# Designing a minibinder against nucleolar pre-ribosomal-associated protein 1

The target is isoform 2 of nucleolar pre-ribosomal-associated protein 1, or possibly one domain of it.

Target sequence: MGVPKRKASEGPSSAASPAGTVKRTRAEEFTGVRFKTLLKDAQGPGPALEAFVSAAKKLPQEDMCDVVEGYIKISMECAEIFQLLSGEKRPESEMLLIFQAFEAILLRTASDLTHFHVVGANIVKKLLYNHMKLLCESLYASGYRMARACLDLMTAMVTQGPEAARDVCSSLDLNKKALFALVTKRDSKGVHDVRLAYIQFALSFLIAGDDNTIGQVLEIKGGSALSLGDV

Starting minibinder sequence: MAEFFFRRLFEFFREAARERRRLAAELEAEREELRRELKGFSASEIEYREEQFDRAFFLSQRRYFRRFQLRFIGKIERH

Folding the sequences together gives this model.
Amino acid sequence: MGVPKRKASEGPSSAASPAGTVKRTRAEEFTGVRFKTLLKDAQGPGPALEAFVSAAKKLPQEDMCDVVEGYIKISMECAEIFQLLSGEKRPESEMLLIFQAFEAILLRTASDLTHFHVVGANIVKKLLYNHMKLLCESLYASGYRMARACLDLMTAMVTQGPEAARDVCSSLDLNKKALFALVTKRDSKGVHDVRLAYIQFALSFLIAGDDNTIGQVLEIKGGSALSLGDV
Amino acid sequence: MAEFFFRRLFEFFREAARERRRLAAELEAEREELRRELKGFSASEIEYREEQFDRAFFLSQRRYFRRFQLRFIGKIERH
């Protein structure tokens, strides 16, 4: 029996040209550096935000680490996204994407005990000190897609750690009655997602809050509907 | 329906908060042990070690209560 020889180590010069079409605009080129650049696109930040949020939602976790981590490493605490919040109000669709982008970033910083934890804490402080009114307006005065996004962002803020949880609790002028009314509306498919987001938000304080913060969540005065002792 | 689920959330949250208060006494004992171990260290070393302790405790507590959160959310989603 002869033994075939096969030591021709030629790299595949061009093995997979599917359909012969050039696809230069695929997500393959989308990086955190590209995102930072595209936020200033003359046609507005919407397409860049949509691509960033879409990339962050991919599983496995590796895709999230590539794009989101890449942006965190090269930005000055998300200055480019925060710049989008200065000036005239943006359309609701862009605001939704901005909140989802911040959520994705804060989920990444909450998972890193080394470098990104400090960055996450500083982002939370800036959201609370400079943009909490906008967040509350978006939570209460918009549709349930926006309300869900706001609750998801606040959950990501709380999960940074006990200082962030305390800051969210004390800095949110939560109209607890309005928040409770939002989530106790009659059942529909739209409200279900808001309820789940609210439950995750309320429970995040057990995960991340200190004893005083948890006590404040449980012991609400002033007739708030969020009071856990009243129905 | 919504009232039932939020009543269950309230009961769960109250019970979990009691358990968390019990764990706070354990935390304080561990913190006192750390302080005894750090006597004689520089101020910057003490700050670093206390920061690492606080992070480790936060992560341990997060894992402990995450189990309860996931089970409860799973029940709500199956409704």

All structures and outcomes described here are model predictions, and none comes from an experiment.

## Trial 1: Glu77Val

Glu77 lies in the binder's C-terminal tail. Its contacts are unknown, because the starting design cannot be placed reliably on the target. With valine there, predicted binding is essentially unchanged. The placement stays uncertain, and the starting design remains the parent sequence.

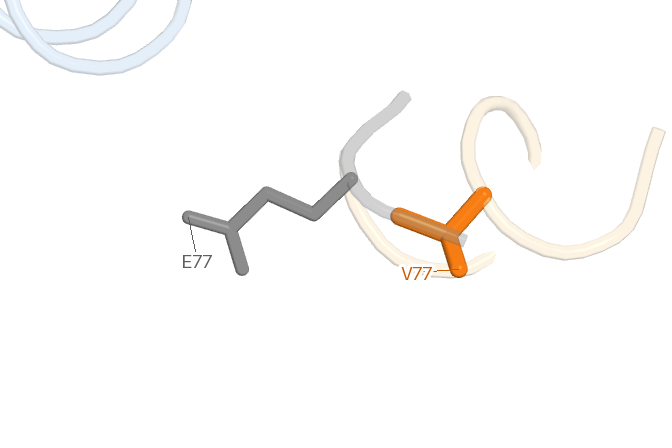
Glu77Val, with the old binder overlaid on the new pose and no target residue near enough to draw; close-ups show old side chains in gray, new ones in orange and target residues in blue. Here and below, any dashes link polar atoms that lie close in one sampled model; a bond that most other predictions lack is treated as absent in the text.

## Trial 2: Phe5Leu/Ala17Arg

Both positions are in the binder's first helix, and neither has reliable contacts yet. The variant is a better predicted binder and becomes the parent sequence.

Leu5 rests against the target's Ile199. Arg17 forms a salt bridge with the target's Asp211, hydrogen-bonds to its backbone and lies against Ile214. A nonpolar contact and a charge pair, well apart along the helix, plausibly fix its position, though this trial cannot divide the credit.

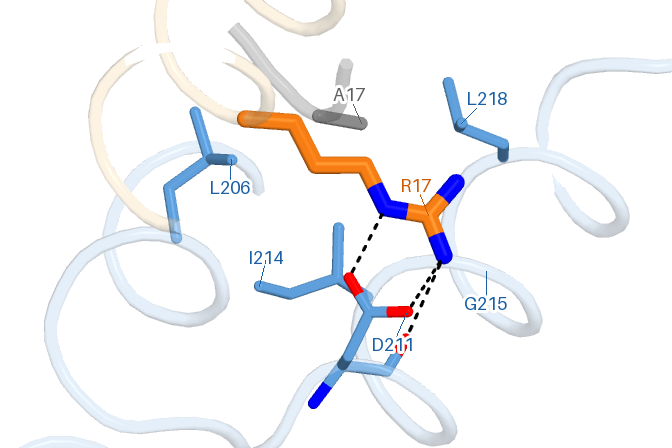
Ala17Arg beside target residues Leu206, Asp211, Ile214, Gly215 and Leu218.

## Trial 3: Gln69Asn

Gln69, in the binder's second helix, touches the target's Leu203 and Ile207. Shortening it to asparagine gives a better predicted binder, which is carried forward.

Asn69 still touches Leu203 and now hydrogen-bonds to its backbone. The binder's Ile73 also reaches Leu203, while its Arg55 and Phe58 lose contacts with the target's His117, Gln160 and Gly161. The shorter side chain probably holds its amide at a more suitable distance from the target backbone.

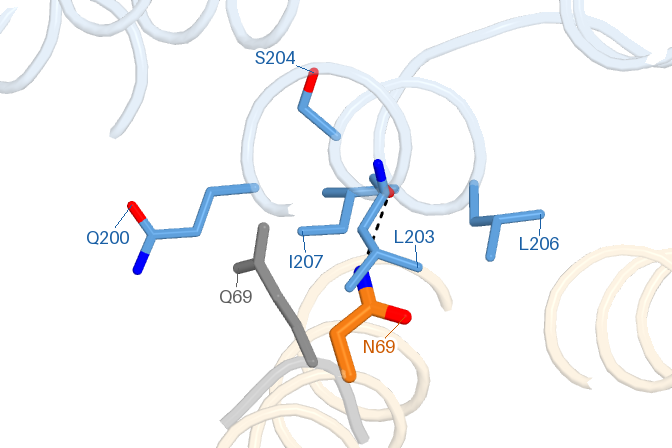
Gln69Asn with the target's Gln200, Leu203, Ser204, Leu206 and Ile207.

## Trial 4: Phe13Leu

Phe13, in the first helix, meets a hydrophobic patch formed by the target's Leu203, Leu206, Ile214, Val217 and Leu218. The leucine variant is a better predicted binder and is the new parent sequence.

Leu13 keeps only Leu206 and Leu218. Elsewhere, the binder's Phe65 gains the target's Leu206, and its Phe58 leaves Pro162. The smaller side chain may let both helices settle around Leu206, so touching more residues need not mean fitting better.

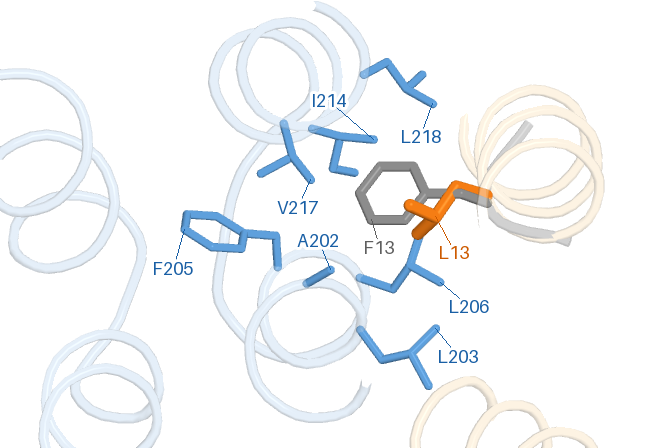
Phe13Leu among target residues Ala202, Leu203, Phe205, Leu206, Ile214, Val217 and Leu218.

## Trial 5: Arg7Lys/Phe65Trp

Arg7, in the first helix, has no lasting contact with the target, while Phe65, in the second, covers the target's Leu206 and Ile207. The variant is neither a better nor a poorer predicted binder, and the parent sequence stands.

Lys7 also stays off the interface, Trp65 covers the same residues as before, and the binder's Phe58 picks up the target's Leu113. The larger ring appears to fit without adding anything useful.

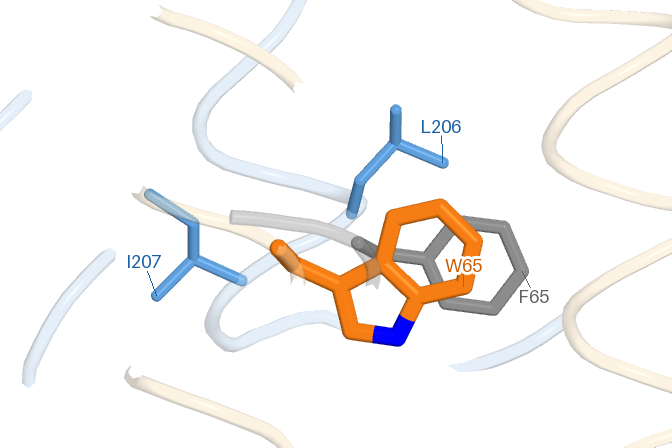
Phe65Trp next to the target's Leu206 and Ile207.

## Trial 6: Arg17Lys

The binder's Arg17 engages the target's Asp211 by a salt bridge and a backbone hydrogen bond, and it touches Ile214. Lysine makes the design a poorer predicted binder, so arginine stays.

Lys17 retains Ile214 but loses both polar interactions. New contacts from the binder's Phe58 and Glu77 to the target's Gly161 and Leu196 do not compensate. Positive charge alone seems insufficient: arginine's longer reach and broad guanidinium group probably let it meet side chain and backbone together.

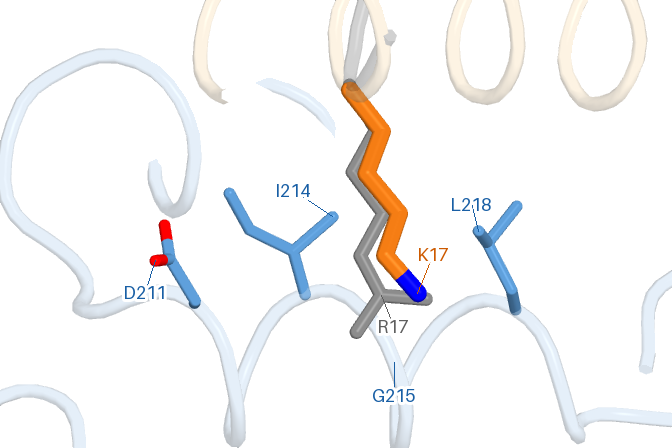
Arg17Lys near target residues Asp211, Ile214, Gly215 and Leu218.

## Trial 7: Phe6Ser/Ala16Val

In the first helix, Phe6 nestles against the target's Phe180, Val183, Thr184 and Tyr198, and Ala16 touches Leu206. This pair of replacements yields a far poorer predicted binder and is discarded.

Ser6 makes no persistent contact, whereas Val16 still touches Leu206. The binder shifts, its Leu9 leaving the target's Ile199 and Leu203 and its Phe10 leaving Leu218, although the second helix gains contacts. Loss of a hydrophobic anchor at position 6 is a likely cause, but crowding by valine could contribute.

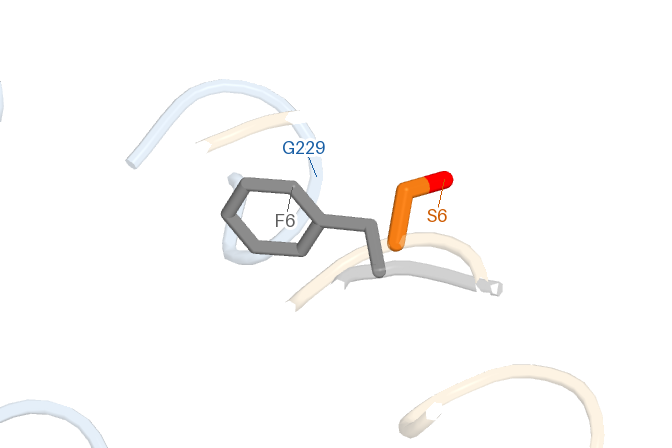
Phe6Ser, with the old binder overlaid on the new pose and the target's Gly229 drawn.

## Trial 8: Leu9Ile/Arg20Ile/Arg21Met

All three positions are in the first helix. Leu9 contacts the target's Ile199 and Leu203. Arg20 hydrogen-bonds to the backbone of Leu206 and Gly209 and touches Ile214, while Arg21 forms a salt bridge with Asp211. The result is a far poorer predicted binder, and the parent sequence is kept.

The variant has no dependable placement, so its contacts cannot be read. Isoleucine and methionine side chains cannot supply the arginines' polar interactions, and a β-branched residue may fit badly at position 9. Any of these could be responsible.

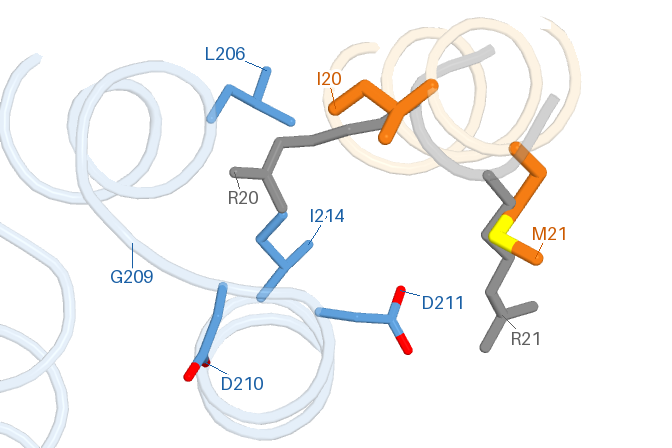
Arg20Ile/Arg21Met, overlaid on the earlier design's pose, with the target's Leu206, Gly209, Asp210, Asp211 and Ile214.

## Trial 9: Arg17Glu

This replacement reverses the charge of the binder's Arg17, which bonds to the target's Asp211 and touches Ile214. The variant is a far poorer predicted binder and is not retained.

Glu17 puts a negative charge close to Asp211. The binder's Arg20 takes over from Arg21 in pairing with that aspartate, and its Phe10 and Arg14 lose the target's Leu218. Lysine only forfeits the polar bonds, whereas glutamate probably adds repulsion, which would explain the larger penalty.

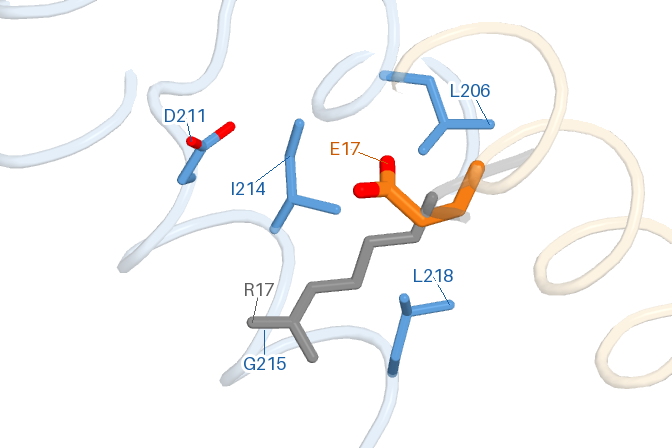
Arg17Glu alongside target residues Leu206, Asp211, Ile214, Gly215 and Leu218.

## Trial 10: Phe6Leu/Phe12Thr/Arg14Gln

Along the first helix, Phe6 contacts the target's Phe180, Val183, Thr184 and Tyr198, Phe12 contacts Leu203, and Arg14 contacts Leu218. Predicted binding stays about level, and so the parent sequence does not change.

Leu6 keeps its neighbors except Thr184, Gln14 keeps Leu218, and Thr12 loses steady contact. The binder's Ala2 and Leu13 gain the target's Arg195 and Ala202. Taken with the serine variant, this suggests that position 6 needs hydrophobic bulk but not necessarily a ring.

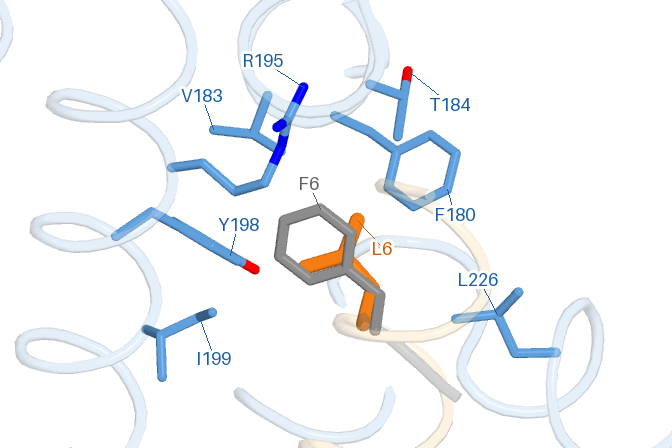
Phe6Leu with the target's Phe180, Val183, Thr184, Arg195, Tyr198, Ile199 and Leu226.

## Trial 11: Ala16Gly/Ile73Met

Ala16, in the first helix, touches the target's Leu206, and Ile73, in the second, touches Leu203. Together the replacements produce a better predicted binder, which becomes the parent sequence.

Gly16 only grazes Leu206, while Met73 spans the target's Gln200 and Leu203. The binder's Phe68 gains Leu206, and its Leu13 gains Ala202. Glycine usually destabilizes helices, but here it may free room around Leu206, and flexible methionine may follow the surface more closely. Neither is tested alone.

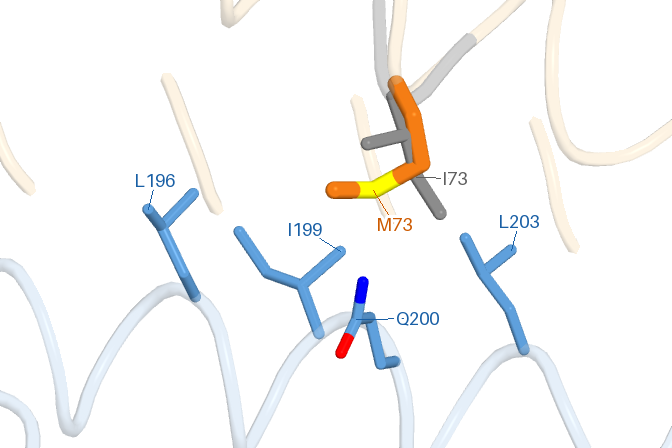
Ile73Met beside target residues Leu196, Ile199, Gln200 and Leu203.

## Trial 12: Lys39Ala/Arg78Lys

Lys39 sits in the loop between the binder's helices and Arg78 in its tail, and neither holds a contact with the target. The variant is a comparable predicted binder and is not adopted. The new residues also stay clear of the target, which probably explains the lack of effect.

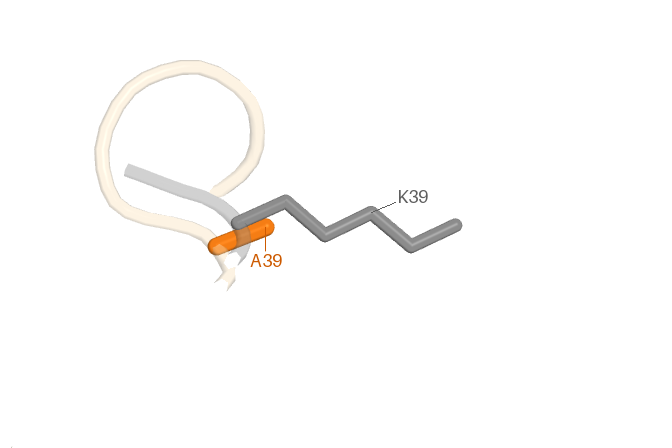
Lys39Ala, with no target residue close enough to show.

## Trial 13: Arg7Gln/Arg66Lys/Met73Tyr

Arg7, in the first helix, now brushes the target's Leu228. In the second helix, Arg66 touches Ile207, and Met73 touches Gln200 and Leu203. These replacements leave predicted binding much as it was, and the parent sequence is retained.

Gln7 has no steady partner. Lys66 keeps Ile207 and adds a salt bridge to the target's Glu62, while Tyr73 keeps Leu203 and trades Gln200 for Ile199. The new charge pair brings no net gain, perhaps because water competes for it or the other replacements offset it.

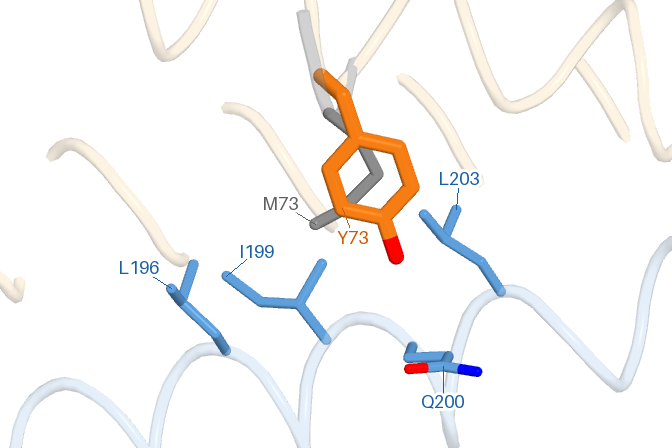
Met73Tyr near the target's Leu196, Ile199, Gln200 and Leu203.

## Trial 14: Arg20Lys

The binder's Arg20 hydrogen-bonds to the backbone of the target's Leu206 and Gly209 and lies against Leu206 and Ile214. With lysine, the design is about as good a predicted binder, and Arg20 remains in the parent sequence.

Lys20 preserves the hydrogen bonds but not the packing, and the binder's Phe6 gains the target's Ile199. Backbone carbonyls at the end of a helix suit a positively charged donor, and either side chain apparently serves. The same replacement is costly at position 17, where the bonds are lost.

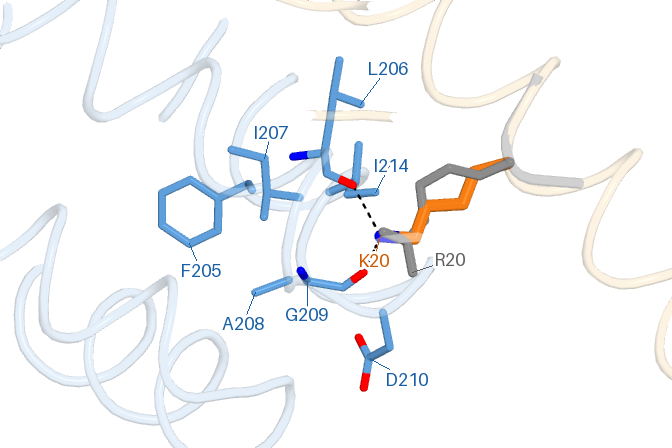
Arg20Lys with target residues Phe205, Leu206, Ile207, Ala208, Gly209, Asp210 and Ile214.

## Trial 15: Ala2Lys/Phe58Thr/Glu77Arg

Ala2, at the start of the first helix, just reaches the target's Arg195. Phe58, in the second helix, skims Pro162, and Glu77 in the tail has no stable contact. The variant is a better predicted binder and is carried forward.

Lys2 lies against Arg195 despite their like charges, Thr58 meets the target's Leu113, and Arg77 remains without a partner. The binder's Arg55 gains Leu113 and Thr114, its Arg62 hydrogen-bonds to the backbone of Gln160, and its Arg20 loses Ile214. Removing the bulky ring may let the second helix approach more closely, but no replacement is isolated, and the contacts suggest no clear benefit from Lys2 or Arg77.

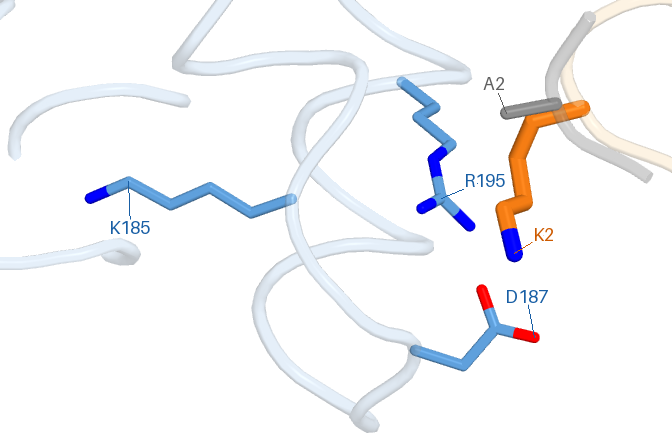
Ala2Lys beside the target's Lys185, Asp187 and Arg195.

## The final design

The best design overall carries Ala2Lys/Phe5Leu/Phe13Leu/Ala16Gly/Ala17Arg/Phe58Thr/Gln69Asn/Ile73Met/Glu77Arg. It is a far better predicted binder than the starting design, and its interface is modelled with confidence.

Final sequence: MKEFLFRRLFEFLREGRRERRRLAAELEAEREELRRELKGFSASEIEYREEQFDRAFTLSQRRYFRRFNLRFMGKIRRH

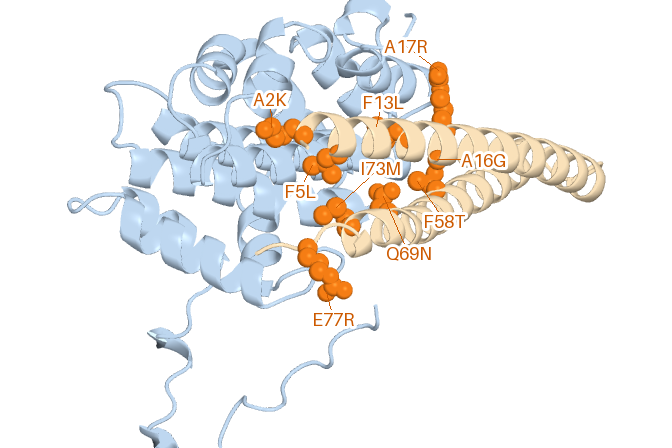
The whole final complex, with the target in pale blue, the binder in pale orange and side chains that differ from the start as orange spheres.

## What the predictions favor against this target

The predictions favor covering the target's hydrophobic ridge of Ile199, Leu203, Leu206 and Ile207 with both binder helices. Leu5, Leu9, Phe12 and Leu13 contribute from the first, and Phe65, Phe68, Phe72 and Met73 from the second. Position 6 appears to need a large nonpolar side chain, phenylalanine or leucine, against the target's Val183 and Tyr198. Elsewhere, smaller can be preferable: leucine is favored over phenylalanine at 13, and asparagine, which bonds to the target's Leu203 backbone, over glutamine at 69. Gly16 and Thr58 point the same way, though only in combination with other replacements.

At the polar edge, the clearest preference is for arginine at binder position 17, facing the target's Asp211 with support from Arg21. Position 20 accepts arginine or lysine as a donor to the backbone of the target's Leu206 and Gly209. The binder's Arg62 makes further backbone bonds to the target's Ala110, Thr159 and Gln160.

The predictions argue against lysine and especially glutamate at binder position 17. With less certainty, they also disfavor a small polar residue at 6, added bulk at 16, and nonpolar residues at 20 and 21 combined with isoleucine at 9. Trials confined to the binder's loop and tail make little predicted difference.